The target is the bacterial antitoxin HicB, or possibly one domain of it, a protein best known for neutralizing its partner toxin HicA. The binder is an 86-residue minibinder. Everything reported here, structures and outcomes alike, comes from computational prediction judged at the binding interface, not from measurement.

Target sequence: MLTYKDYIAKISFDEDENIFHGEIINLRDVITFQGSSVDELKKAFVESVDDYLNFCKTRNEKPDTPLNGFVSLQIPLDTQKKLYNAAKLSGKEFDEWAVDTLQKQAVV

Starting design: MRRRLRLERFRTGLRRLLLRMFEEGGKRYIYLRIRDGDGNTKSRIVLVPANTSELLVDVELNDKSFLFDFDFDSDGNVYVDVYEIR

The starting design lies mainly across one exposed strand of the target, V30 to Q34, using its own strand 3. The backbones of binder R15, L17 and L19 pair with target Q34, T32 and V30. Side chains on this strand reach different surroundings: L18 rests on target I31 and F55, R15 pairs with E40, R16 with E47 and D51, and R20 with D29 and E61. Binder L5, L7 and F10 add nonpolar cover over V30, T32, H21 and Q34, and Y31 rests on F55. This is the first working design.

## Variant 1: L19K + R20Q

Both swaps fall on strand 3. L19 covers target V30 and pairs with its backbone. R20 forms salt bridges with D29 and E61 and packs against D29 and F55, though it also sits near the like-charged R59.

The pair is predicted to be strongly harmful, and the working design stays as it is. The model no longer places the binder reliably, so there are no new contacts to read. A likely reason is that K19 puts a charge where a nonpolar residue met V30, while Q20 gives up the charge that faced two acids.

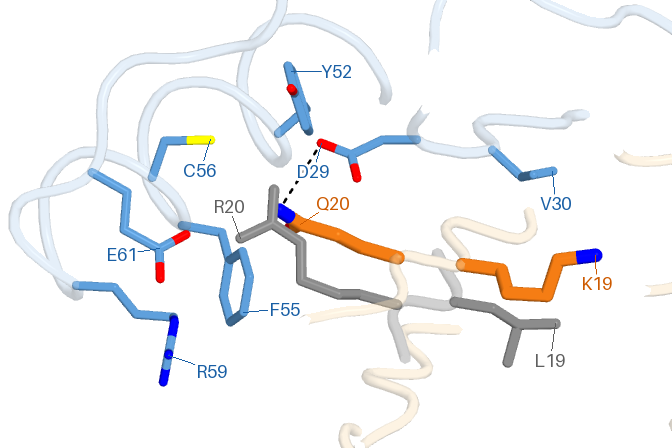
Close-up of R20Q and L19K, with the old side chains gray, the new ones orange and target residues including D29, V30, F55 and E61 blue. Here and below, any dashes link polar atoms that lie close in one sampled model; a bond that most other predictions lack is treated as absent in the text.

## Variant 2: R4H + L17I + L18D

R4, on strand 1, has no steady target contact. L17 pairs through its backbone with target T32, and L18 packs against I31 and F55.

By the model, this variant is far less likely to bind, and none of its swaps is kept. Again the binder has no dependable predicted position. The acidic D18 probably suits the nonpolar surface of I31 and F55 poorly, but the three swaps cannot be separated.

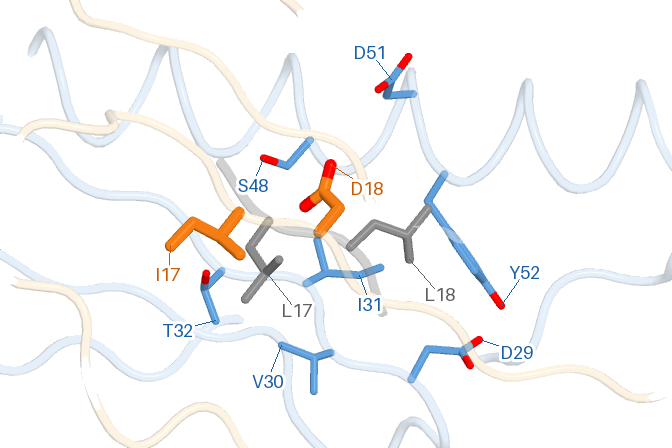
Close-up of L18D and L17I near target residues I31, T32, D51 and Y52.

## Variant 3: L17F + L18Y

The same two strand positions change, this time to aromatic residues. In the working design L17 contributes its backbone pairing with T32, and L18 its packing on I31 and F55.

Predicted affinity is much lower, so both leucines remain. Yet the local contacts look richer: F17 keeps the pairing and packs on T32, while Y18 hydrogen-bonds to D29 and touches D29, I31, Y52 and F55. Elsewhere, T12 loses its backbone hydrogen bond to Q34, R16 its hydrogen bond to the backbone of E47, and R20 its packing on F55. The larger side chains may disturb these neighbors, but the contacts do not fully explain so large a drop.

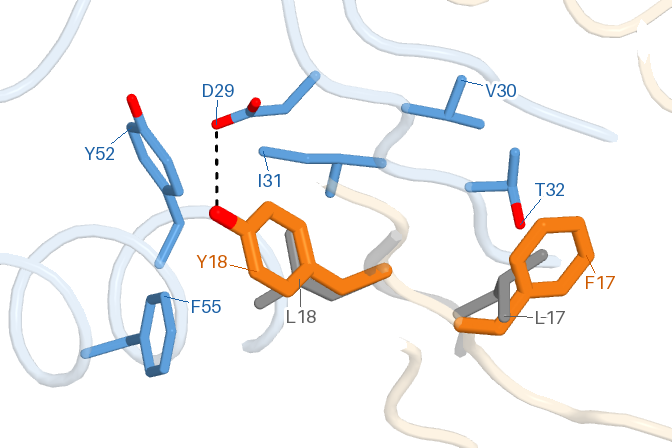
Close-up of L18Y and L17F near target residues D29, T32, Y52 and F55.

## Variant 4: L7Y + L17Y

L7, on strand 1, packs on target V30 and T32. L17 pairs with T32 through its backbone.

The combination is computed to be highly unfavorable and is not carried forward. No trustworthy placement emerges, so the fate of the old contacts is unknown. Tyrosine is bulkier and more polar than leucine, which may be hard to fit at one or both positions.

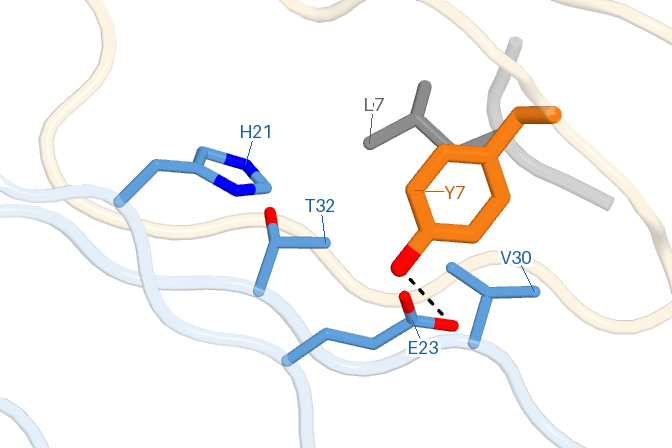
Close-up of L7Y near target residues H21, E23, V30 and T32.

## Variant 5: L5F + R15P + Y79D

L5 packs on V30. R15 pairs with the backbone of Q34 and forms a salt bridge with E40. Y79, on strand 8, has no steady contact with the target.

This variant is predicted to be deleterious, though less drastically than the earlier ones, and the working design is unchanged. F5 still packs on V30, and P15 keeps the backbone pairing but not the salt bridge. L14 also loses its backbone hydrogen bond to Q34, and R16 its salt bridge with D51. The missing positive charge opposite E40 is a plausible contributor.

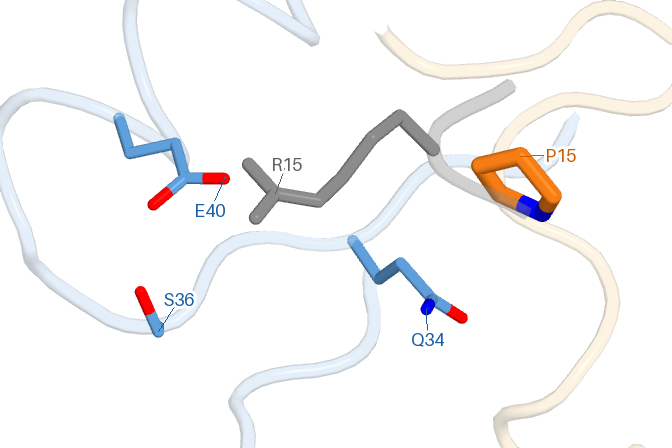
Close-up of R15P near target residues Q34, S36 and E40.

## Variant 6: R20K + Y83E

R20 is the arginine that bridges D29 and E61 while sitting close to R59. Y83, on strand 8, has no steady target contact.

The pair is predicted to be beneficial, and both swaps enter the working design. K20 keeps both salt bridges and packs on D29, F55 and C56, and the close approach to R59 is no longer seen. Lysine thus appears to preserve the useful charge with less repulsion, although Y83E changes alongside it. R2 also gains a salt bridge with D64, while L5, L7 and F10 each lose some packing.

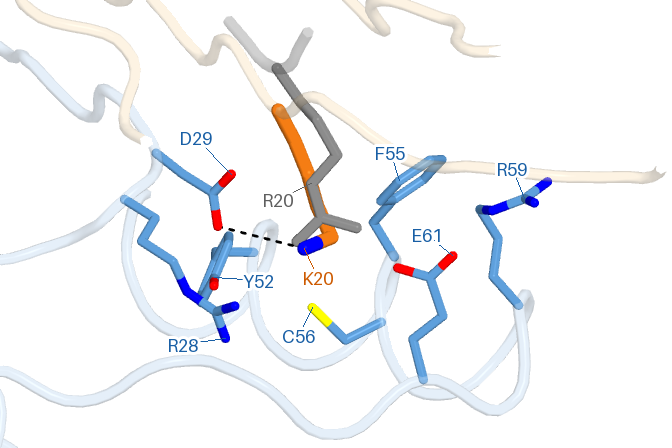
Close-up of R20K near target residues D29, F55, R59 and E61.

## Variant 7: M1S + F22L + G37R

M1 and G37 lie in loops without steady target contacts. F22, on strand 3, packs on target R59.

Here the model computes a favorable effect, and all three swaps join the working design. L22 packs on both R59 and E61, while S1 and R37 still show no steady contact. The smaller leucine may settle better between these two target residues, but the gain cannot be assigned to it alone.

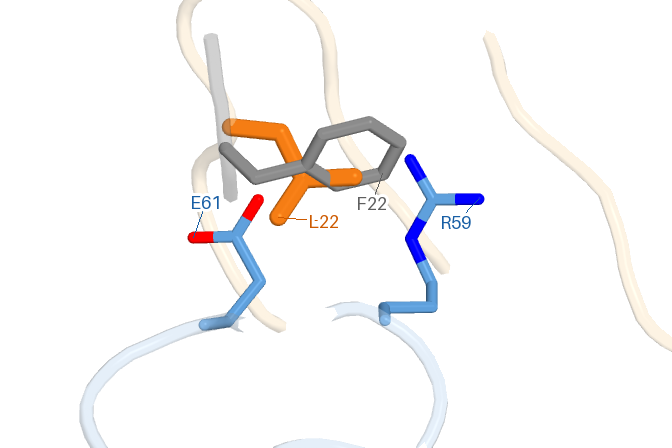
Close-up of F22L near target residues R59 and E61.

## Variant 8: S1W + Y31V

S1 touches nothing steadily. Y31, on strand 4, packs on target F55.

The variant is less likely to bind, by the model, so S1 and Y31 stay. W1 does find new contacts with R28 and S72, V31 still packs on F55, and R33 now packs there too. Valine offers F55 a smaller, non-aromatic surface than tyrosine, which may matter, but the contacts give no clear explanation.

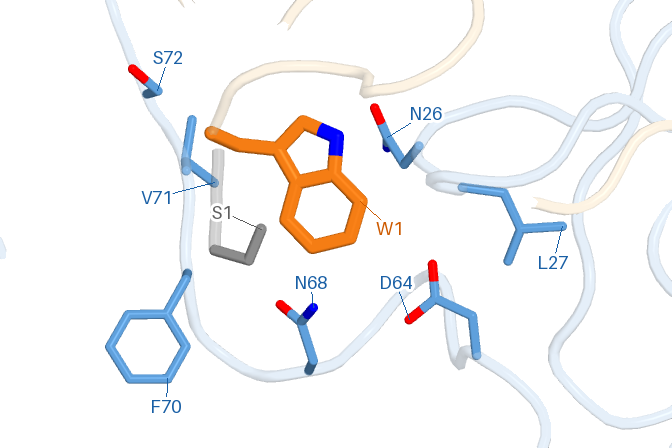
Close-up of S1W, with the old binder laid onto the new pose, near target residues L27, D64, F70 and S72.

## Variant 9: T12H + L17N + K20W

T12, in a loop, has no steady contact in the current working design. L17 pairs with the backbone of T32. K20 forms a salt bridge with D29 and packs on D29, F55 and C56.

Together these swaps are predicted to be severely harmful, and none is adopted. H12 packs on E17, N17 adds a hydrogen bond to T32, and W20 packs on D29, F55, C56 and E61. What W20 cannot supply is the positive charge facing D29, a likely cost that its broader packing does not seem to repay.

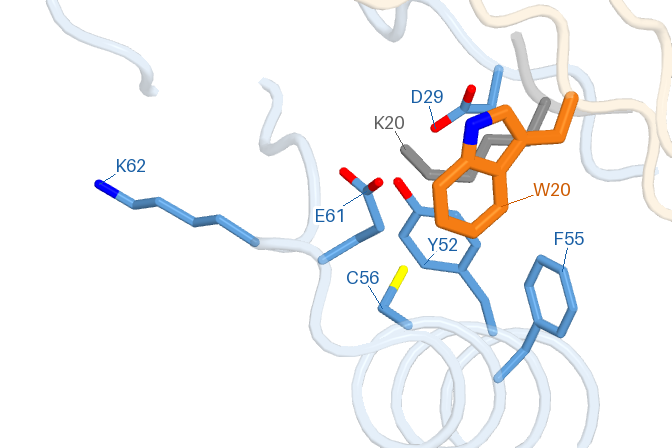
Close-up of K20W near target residues D29, F55, C56 and E61.

## Variant 10: F10K + L18I + L22H

F10, on strand 2, packs on H21. L18 packs on I31 and Y52, and L22 on R59 and E61.

Predicted affinity is essentially unchanged, and the working design keeps its original residues. K10 still packs on H21. I18 keeps Y52 but exchanges I31 for D51, while H22 gives up R59 and hydrogen-bonds to E61. R11 gains salt bridges with D14 and D16. These gains and losses may simply offset one another.

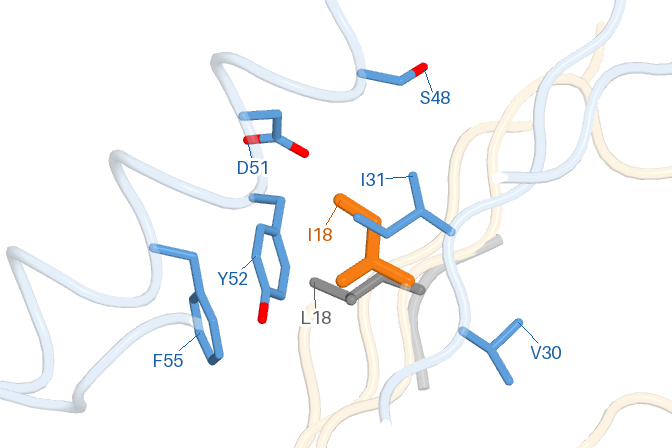
Close-up of L18I near target residues I31, D51, Y52 and F55.

## Variant 11: S1Q + L19Y

S1 remains without a steady contact. L19 packs on V30 and pairs with its backbone.

The outcome is computed to be strongly unfavorable, leaving the working design intact. Y19 keeps both interactions and Q1 gains none. The change shows nearby: L5 loses its backbone pairing with R28, R4 its packing on R28, and L7 its packing on V30. The added bulk of tyrosine may push the neighboring strand out of place.

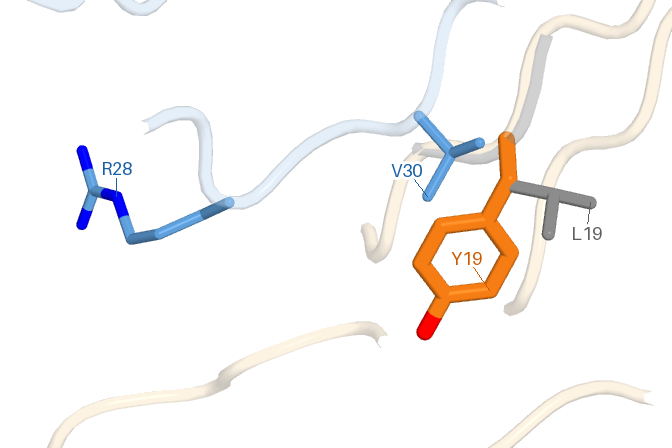
Close-up of L19Y near target residues R28 and V30.

## Variant 12: L14K + L19A

L14, in a loop, only grazes Q34. L19 is again the residue covering V30.

This variant is predicted to be much worse, and both leucines are retained. K14 makes the same slight contact, and A19 still pairs with and packs on V30. R15 loses its two-way backbone pairing with Q34, keeping a backbone hydrogen bond, and R16 moves from E47 and S48 toward A44. Alanine's smaller side chain probably covers less of V30, though L14K may share the blame.

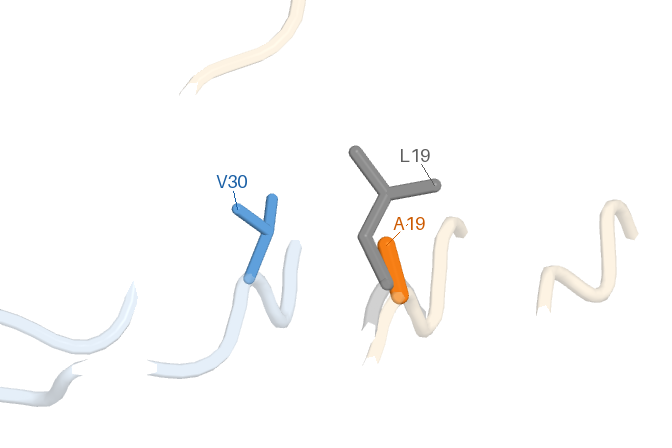
Close-up of L19A near target residue V30.

## Variant 13: L14T + L22S

L14 has its marginal contact with Q34. L22 packs on R59 and E61.

The model finds the pair deleterious, and the working design stands. T14 grazes Q34 as before. S22 hydrogen-bonds to E61 but no longer packs on R59, while K20 gains packing on E61. Serine is small and polar, so lost nonpolar cover is a reasonable explanation.

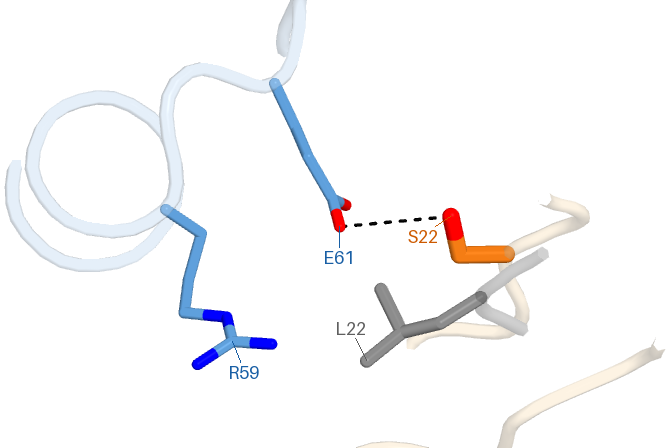
Close-up of L22S near target residues R59 and E61.

## Variant 14: L14Q + R15W + L17Q

L14 grazes Q34, R15 pairs with Q34 and forms a salt bridge with E40, and L17 pairs with T32.

Predicted affinity falls sharply, and no swap is kept. Q14 brushes E17, I19 and Q34, and Q17 retains its backbone pairing. W15 keeps only a backbone hydrogen bond to Q34, without the salt bridge to E40. R16 also loses its salt bridge with D51. The uncharged W15 cannot replace arginine's attraction to E40, which may account for part of the loss.

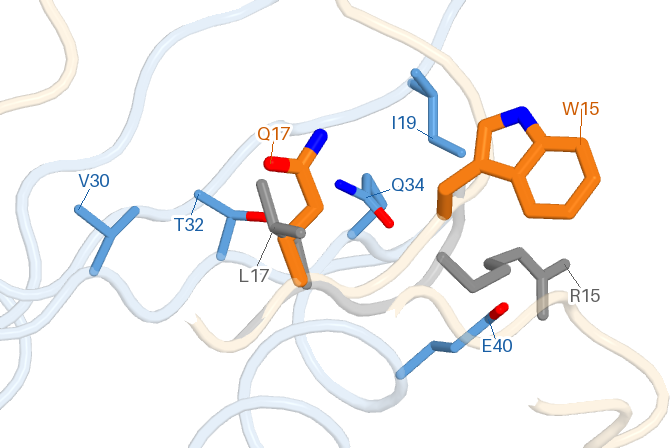
Close-up of R15W and L17Q near target residues I19, T32, Q34 and E40.

## Variant 15: R3W + I45Q

R3, in a loop, has only a slight contact with R28. I45, on strand 5, similarly skims R59.

The pair is predicted to be helpful, and both swaps are carried forward. W3 touches R28 no more than before, whereas Q45 hydrogen-bonds to R59. A polar side chain plausibly suits the charged R59 better than isoleucine does, though R3W is not ruled out as a contributor. K20 also packs on E61, while R16 loses its contacts with E47 packing and S48.

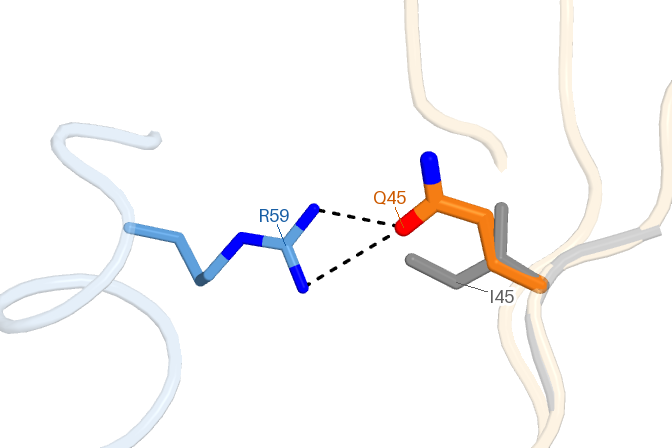
Close-up of I45Q near target residue R59.

## Variant 16: R15L + K20Y

R15 packs on I19, pairs with Q34 and bridges E40. K20 packs on D29, F55, C56 and E61 and forms a salt bridge with D29.

The variant is far less likely to bind, by the model, and both basic residues stay. L15 makes backbone hydrogen bonds to T32 and Q34. Y20 gains a hydrogen bond to E61 and packing on Y52, and R37 takes up a salt bridge with E40. Even so, two positive charges facing acidic residues are gone, a likely reason for the drop.

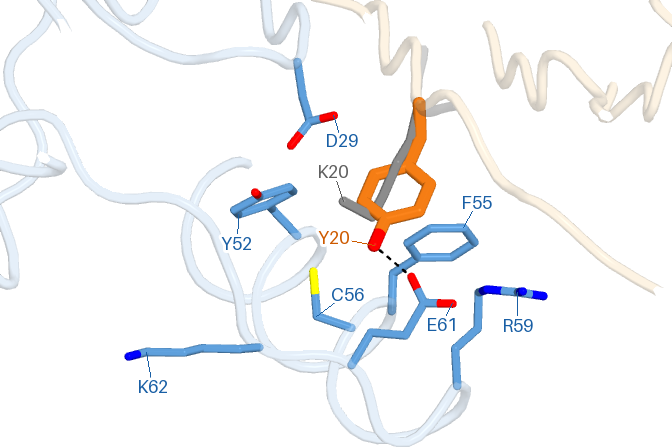
Close-up of K20Y near target residues D29, Y52, F55 and E61.

## The final design

The best design overall is the one reached with R3W + I45Q. It differs from the start by M1S, R3W, R20K, F22L, G37R, I45Q and Y83E, and is predicted to be far better than the start.

Final design: SRWRLRLERFRTGLRRLLLKMLEEGGKRYIYLRIRDRDGNTKSRQVLVPANTSELLVDVELNDKSFLFDFDFDSDGNVYVDVEEIR

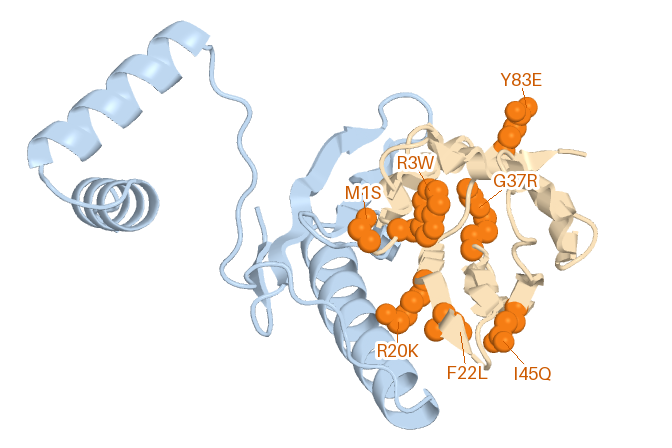
The whole final complex, with the target pale blue, the binder pale orange and the side chains that differ from the start shown as orange spheres.

## What this target wants from a binder

Every variant combines swaps, so these lessons are what the predictions favor, not isolated effects. The interface rests on binder strand 3, paired with target V30 to Q34. Leucine is favored at 17 and 19: every replacement tried there belongs to a much worse variant, even when the backbone pairing survives. Position 18 also favors a nonpolar, branched side chain; isoleucine appears in a neutral variant, aspartate and tyrosine in strongly harmful ones.

Positive charge is wanted at 15, opposite E40, and at 20, opposite D29. Proline, tryptophan and leucine at 15, and glutamine, tryptophan and tyrosine at 20, all appear in losing variants. Lysine at 20 is the promising choice, perhaps because it avoids crowding R59.

At the edge, leucine at 22 looks suitable beside R59 and E61, histidine may be tolerated, and serine is less promising. Glutamine at 45 offers R59 a polar partner. The predictions advise against trading strand leucines for polar or bulky residues, or giving up the basic residues that face target acids, even where new contacts seem to compensate.